The target was PurS, a subunit of phosphoribosylformylglycinamidine synthase from Actinomycetes.

Target sequence: MPVPVAAAGKLLDVRCPSPGASTTTEEQHVARVVVEVMPKAEILDPQGQAITGALSRLGFAGVTDVRQGKRFELEVDGSVGDEELEKIAESLLANTVIEDWAIRRIDGDA

Starting nanobody, numbered sequentially like the target: QVQLVETGGGLVQAGGSLRLSCAASGSTFIIYRMGWFRQAPGKEREFVATINYSGSEIYYADSVKGRFTISRDNGKNMVYLQMHSLKPEDTAIYYCAANTRSGEPTEDRFAYWGQGTQVTVSS

Predicted starting complex, target first:
């Protein structure tokens, strides 16, 4: 059996190789990360169902389903790589039994 | 709107090796899952291998276990399929696929697809 984790994991250089080398103010920046969390498609969303019913009563018949989720906005420094963000989302921000998540960086070096 | 471009396909003799690459671009999201599917002439597309972002979840189709290895380089948004001990039945168009959301690694969960690269294994 091949050892696939070793190959993939060894190529991720998500460690923070330079954070302590430059301690000036312009080297310490905070990146913004968004984690979107939604119920899995097969999971009942009672609040979304209630909103769908209310929209029908208000005359918005073209809206046939509503599903709601959570948005987490994180400020992270350079020590937090993408693998660590995955662990945070998976272990703390989403209940992975009933929810899926997606991660996006929205400001950093731009 | 993730764009995926496969490279590395070609003609190879049975028993040979080939390495496929797929570059992902255009995403502000972490590409949580990447994978490979293949479609032989006259057959439905079938799952080959998938890998999550950290590499902690890797799955292979039974027909390729022990012969193919999937890996990824997250710094370059690349996924690779190293193929060894190739057989004529491995002949197919190989598609790279990706999704930015977590969840089960089923074909319907892959939102983005490449155009495919041909692999031909001659006997």
């Amino acid at each position: 059996m091949p050892v696939p984790v070793a190959a993939a994991g060894k190529l991720l250089d998500v460690r923070c190789p330079s954070p302590g080398a430059s301690t000036t103010t312009e080297e310490q920046h905070v990146a913004r990360v968004v984690v979107e969390v939604m119920p899995k498609a097969e999971i009942l969303d009672p609040q979304g169902q209630a909103i769908t019913g209310a929209l029908s009563r208000l005359g918005f018949a073209g809206v046939t389903d509503v599903r709601q989720g959570k948005r987490f906005e994180l400020e992270v420094d350079g020590s937090v790589g993408d693998e660590e963000l995955e662990k945070i989302a998976e272990s703390l921000l989403a209940n992975t039994v009933i929810e899926d998540w997606a991660i996006r960086r929205i400001d950093g070096d731009a | 709107q993730v764009q995926l471009v496969e490279t590395g396909g070609g003609l190879v003799q049975a028993g040979g090796s080939l390495r496929l690459s797929c570059a992902a671009s255009g995403s502000t999201f972490i590409i949580y899952r990447m994978g490979w599917f293949r479609q032989a002439p006259g057959k439905e597309r079938e799952f080959v291998a998938t890998i999550n972002y950290s590499g902690s979840e890797i799955y292979y189709a039974d027909s390729v276990k022990g012969r193919f290895t999937i890996s990824r380089d997250n710094g370059k948004n690349m996924v690779y399929l190293q193929m060894h001990s190739l057989k004529p039945e491995d002949t197919a168009i190989y598609y790279c696929a990706a999704n930015t959301r977590s969840g089960e690694p089923t074909e319907d969960r892959f939102a983005y697809w490449g155009q495919g690269t041909q692999v031909t294994v001659s006997s």

All structures and binding outcomes here were computed, not measured.

We began with F29M/S102V. The binder's F29, in CDR1, lay against target E36, A102, I103 and R104, while S102, in CDR3, hydrogen-bonded to target W101. Predicted affinity decreased sharply. No reliable pose emerged, and either substitution could have been responsible.

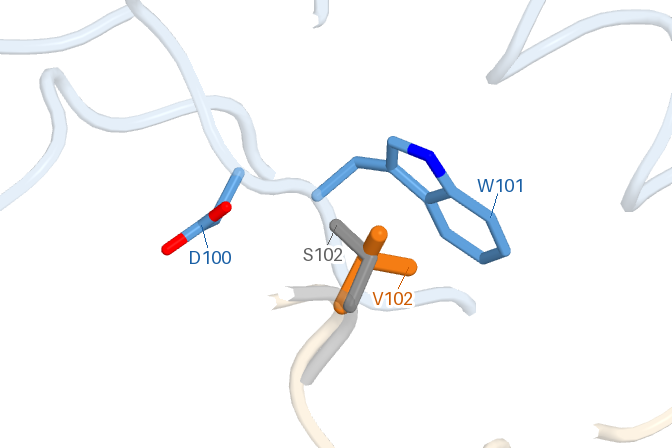
S102V overlaid on the earlier pose, with the old side chain gray, the new one orange, and target D100 and W101 blue. Each close-up shows one of several predicted models, with close polar atoms joined by dashes; only those that persist from model to model count as bonds in the text.

Next, S102Y changed only that serine beside target W101. It came out far behind in the prediction, without a dependable pose. A bulky ring probably could not fit where the two backbones met.

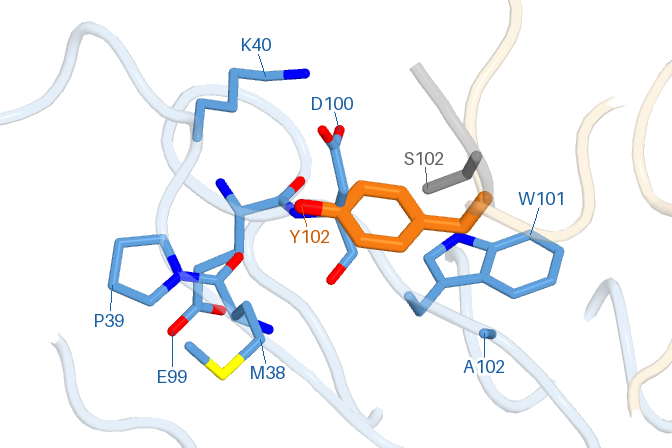
S102Y overlaid on the earlier pose, near target K40, D100 and W101.

T28N replaced a CDR1 threonine that touched target R104 and paired backbones with R105. Predicted affinity increased, making this the running best. The asparagine added a hydrogen bond to R105's backbone, and the pose shifted, bringing binder I30 against target L85 and E86. Both gains may have helped.

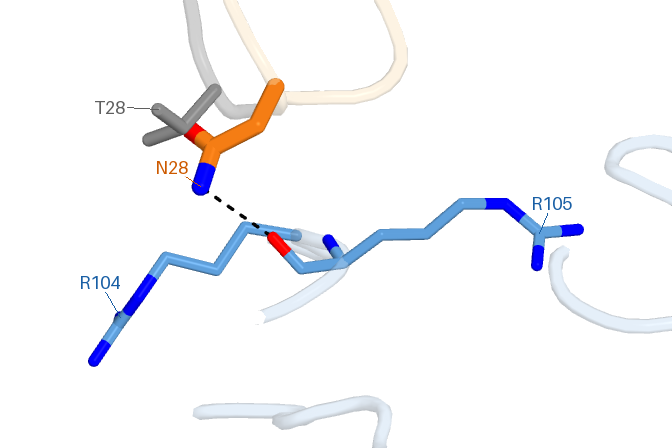
T28N beside target R104 and R105.

N28E then exchanged that asparagine, which touched both target arginines, for an acid. Predicted affinity held about level, and N28 stayed. Glutamate kept only the backbone pairing, forming no salt bridge despite the nearby positive charges.

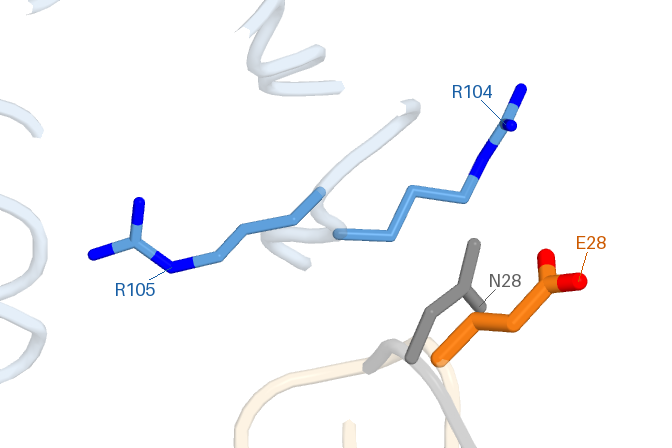
N28E beside target R104 and R105.

In CDR3, R109F replaced an arginine that formed salt bridges with target E42 and D100. The variant came out behind in the prediction. Phenylalanine found no lasting contact, suggesting that charge pairing mattered here.

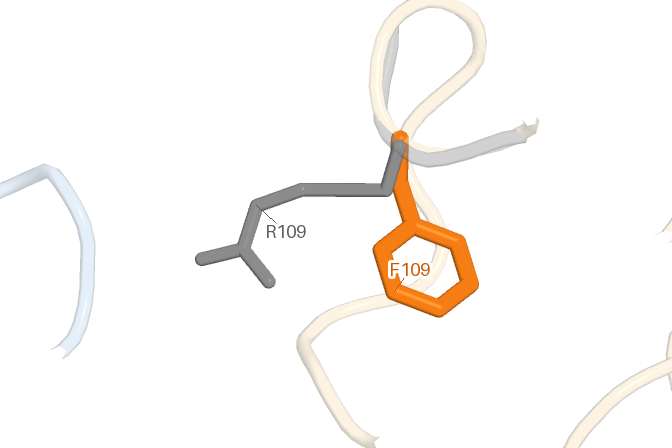
R109F, with the old binder overlaid on the new pose and no target residue close enough to draw.

Y32G removed a CDR1 ring that rested on target W101. Predicted affinity decreased steeply, and the binder could not be placed reliably. Glycine probably gave up aromatic packing and may have loosened the loop.

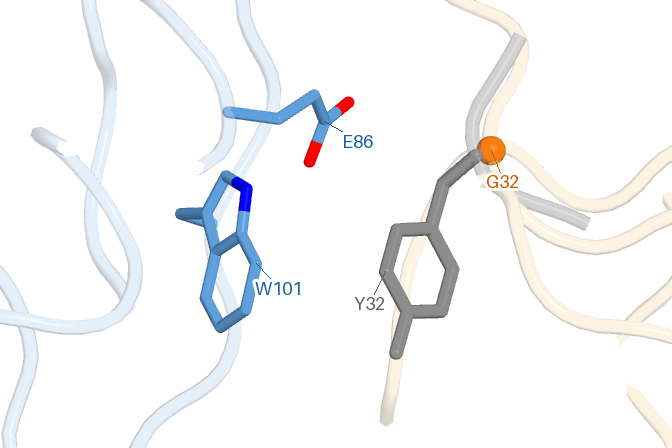
Y32G overlaid on the earlier pose, near target E86 and W101.

N28L/S102D changed two residues that hydrogen-bonded to the target's backbone, at R105 and W101 respectively. This pair finished far behind in the prediction, with no trustworthy pose. Either attachment point might have been disturbed.

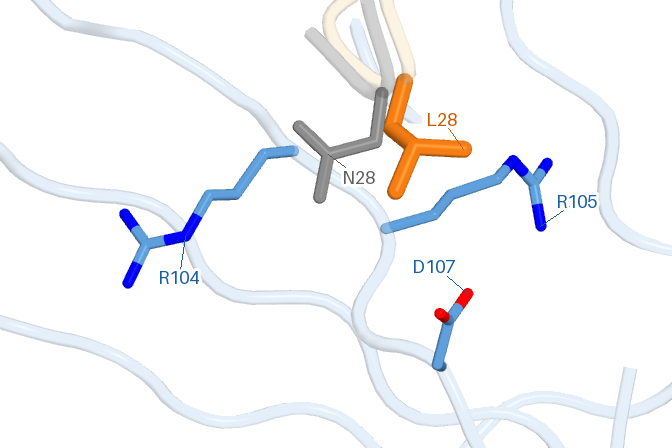
N28L overlaid on the earlier pose, near target R104, R105 and D107.

The next step was F29Y/E104G. Binder F29 now touched target A102 and R104, while binder E104, in CDR3, had no regular partner. The pair came out ahead in the prediction and joined N28 in the running best. Tyrosine hydrogen-bonded to target E36 and R104 and packed more broadly, whereas G104 stayed unengaged. The added hydroxyl plausibly suited those charged neighbours, though neither substitution was tested alone.

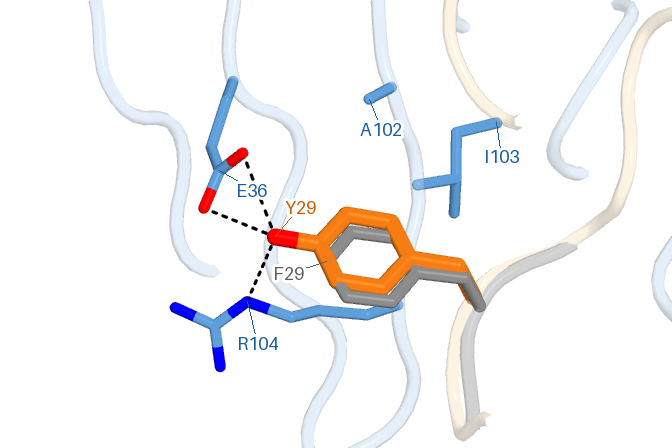
F29Y among target E36, A102, I103 and R104.

N28E/Y53W altered the asparagine bonded to target R105 and a CDR2 tyrosine lying on the target helix at D82, E83 and E86. Predicted affinity decreased. Tryptophan hydrogen-bonded to D82, but E28 lost the bonds to R105, and binder I30 lost some helix contact. Those losses may have outweighed CDR2's new bonds.

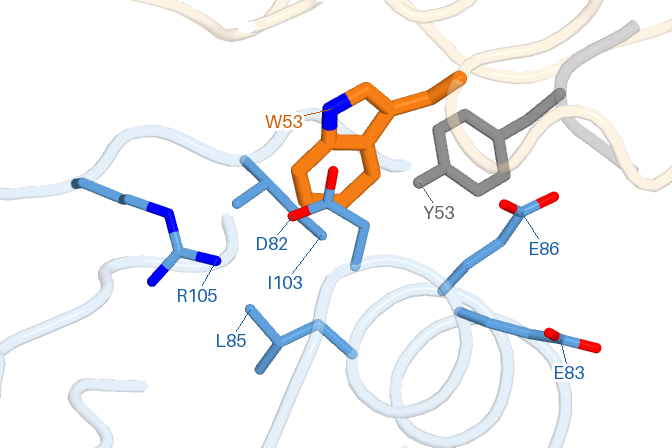
Y53W near target D82, L85, E86 and I103.

G103N added a side chain where a CDR3 glycine grazed target K40 and D100. The prediction was essentially unchanged, so glycine stayed. Asparagine settled against D100 and binder R101 gained bonds to the target backbone, but binder Y29 left target I103, perhaps an even trade.

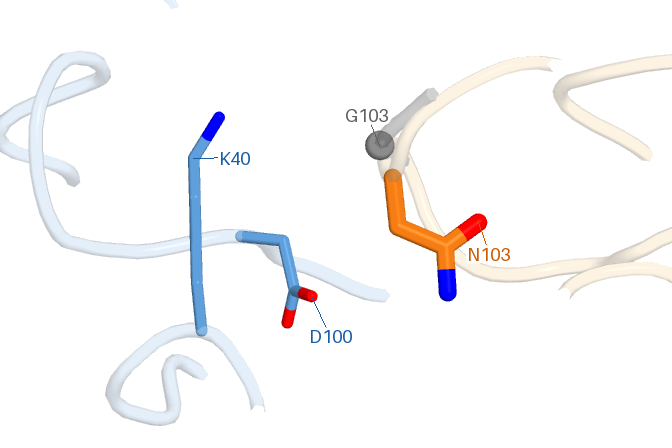
G103N beside target K40 and D100.

With Y32N/R101H, the binder gave up the ring on target W101 and a CDR3 arginine touching target D100. It came out behind in the prediction. N32 hydrogen-bonded to target E86 and H101 met target A102, apparently too little to replace the earlier packing.

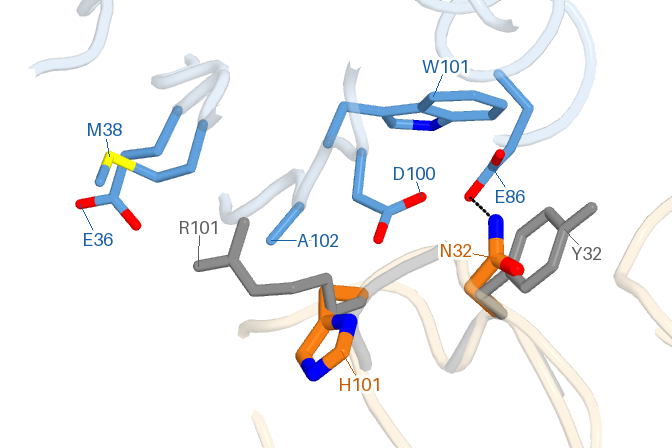
Y32N/R101H near target E86, D100, W101 and A102.

I30F enlarged a CDR1 residue that nestled against target D82, L85 and E86 and paired backbones with I103. A large decrease in predicted affinity followed. Phenylalanine kept the pairing but traded L85 for target W101, and binder Y29 lost several contacts. The ring probably fitted poorly between helix and strand, displacing its neighbour.

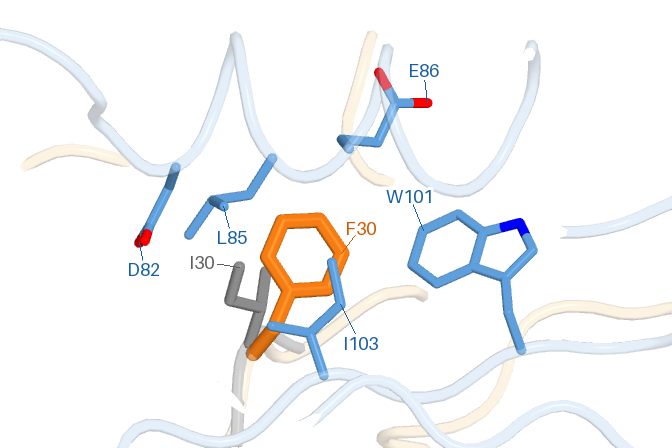
I30F among target D82, L85, E86, W101 and I103.

Y29R replaced the tyrosine that hydrogen-bonded to target E36 and R104. The prediction put it behind the running best. Arginine touched only R104, so lost packing and repulsion between like charges were both likely costs.

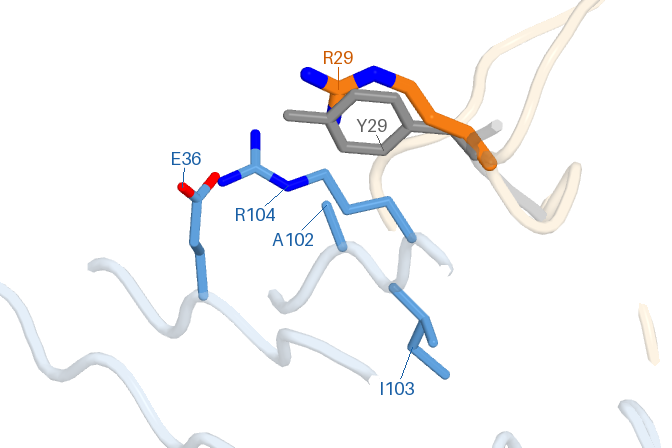
Y29R near target E36, A102, I103 and R104.

R101W changed the binder arginine whose only partner was target D100. Predicted affinity increased, and the substitution entered the running best. The tryptophan spread across target E36, M38, D100, W101 and A102, while binder S102 gained a hydrogen bond to D100. Its broad, flat ring probably covered these strands better than a flexible arginine.

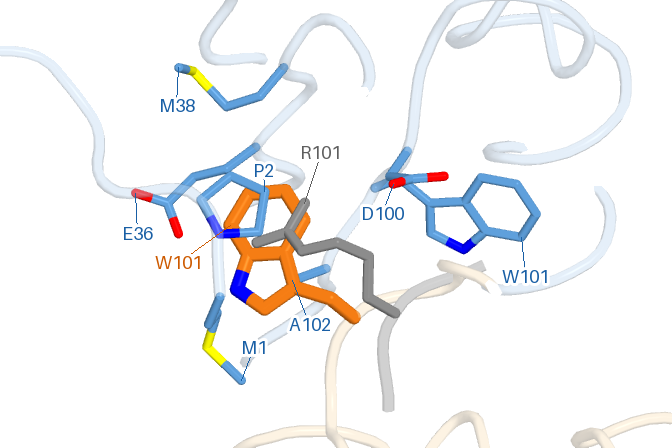
R101W against target E36, M38, D100, W101 and A102.

Y53E put an acid in place of the tyrosine on target D82, E83 and E86. It fell far behind in the prediction, yielding no credible pose. That acidic stretch of helix presumably repelled the glutamate.

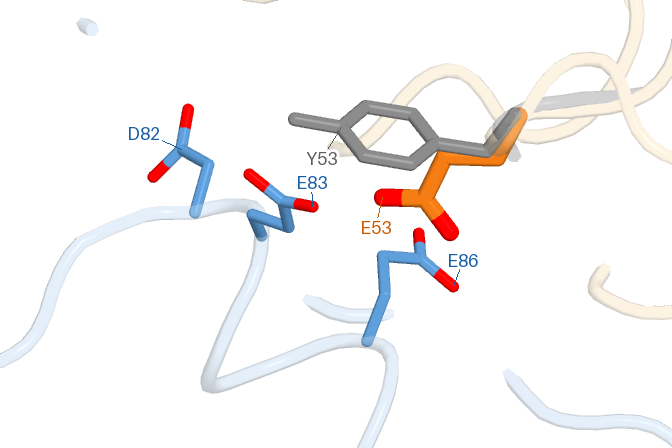
Y53E overlaid on the earlier pose, near target D82, E83 and E86.

W101G/Y112I removed the binder tryptophan covering the strands around target M38 and A102, and changed a CDR3 tyrosine with no stable target contact. Predicted affinity decreased greatly. Glycine only brushed the surface, I112 stayed unengaged, and the pose shifted. Losing the tryptophan seemed the likelier cause, although this step did not isolate it.

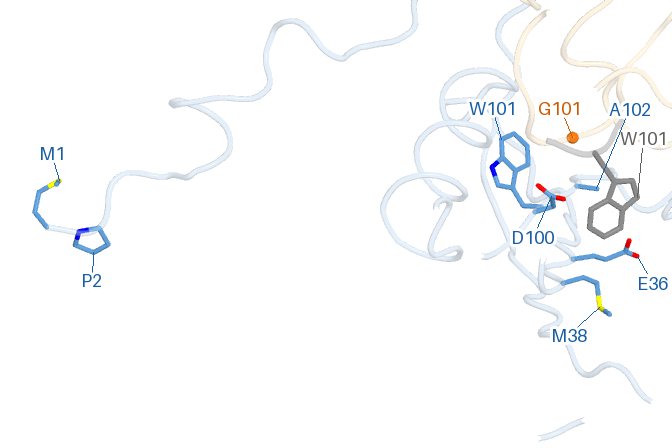
Binder W101G near target E36, M38, D100, W101 and A102.

Y29R/I30L changed the tyrosine on target A102 and R104 and the isoleucine between the target helix and I103. The prediction was roughly a tie, and the running best stood. R29 again sat by the like-charged R104, while L30 kept the backbone pairing and reached target W101. The contacts did not explain why Y29R was tolerated this time; both the leucine and the binder's W101 were new since its earlier test.

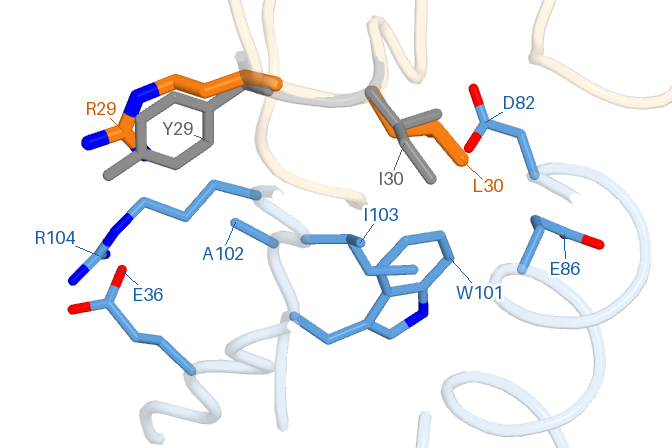
Y29R/I30L near target D82, W101, I103 and R104.

I30V/S102R shortened that same isoleucine and replaced the serine bonded to target D100 and W101. The variant came out far behind in the prediction. Valine lost target L85, while arginine kept the backbone pairing but lost serine's other hydrogen bonds and approached the positive target K40. Binder Y32 also left target W101. Either substitution could have contributed.

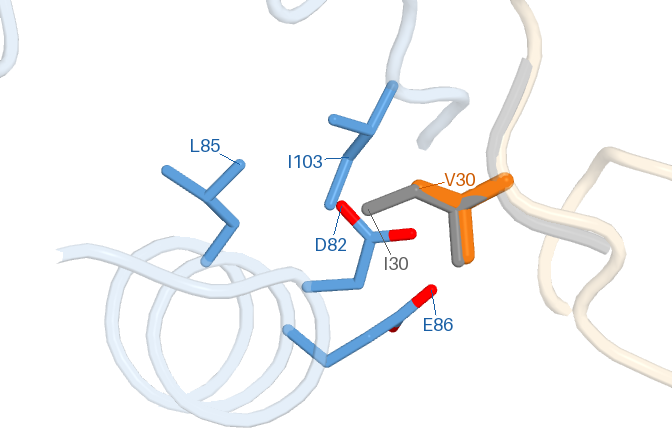
I30V among target D82, L85, E86 and I103.

The best design overall carried T28N/F29Y/R101W/E104G and came out far ahead of the start in the prediction, with a confidently modelled interface.

Final sequence: QVQLVETGGGLVQAGGSLRLSCAASGSNYIIYRMGWFRQAPGKEREFVATINYSGSEIYYADSVKGRFTISRDNGKNMVYLQMHSLKPEDTAIYYCAANTWSGGPTEDRFAYWGQGTQVTVSS

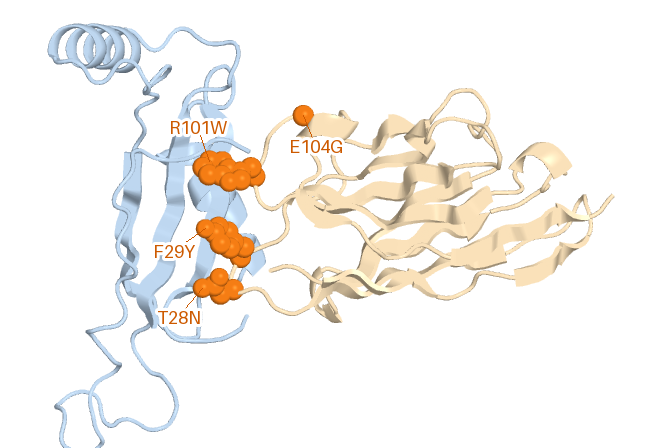
The final complex, with the target pale blue, the binder pale orange, and side chains that differ from the start as orange spheres.

So what did this target want? The predictions favored backbone pairing from binder positions 28, 30 and 102 to target R105, I103 and W101. Along that strand, they preferred asparagine at 28, with glutamate alone about level, an aliphatic side chain such as isoleucine at 30, and a small, hydrogen-bonding serine at 102.

Around this core they favored aromatic binder residues: tyrosine at 29 by target R104, tyrosine at 32 on target W101, tyrosine at 53 on the acidic helix, and tryptophan at 101 across the strands. A positive charge at binder 109 suited target E42.

The predictions argued against a ring at binder 30 or 109, an acid at 53, and stripping the rings from 32 or 101. Every variant that replaced S102 also fell far behind, though only tyrosine was tested there alone.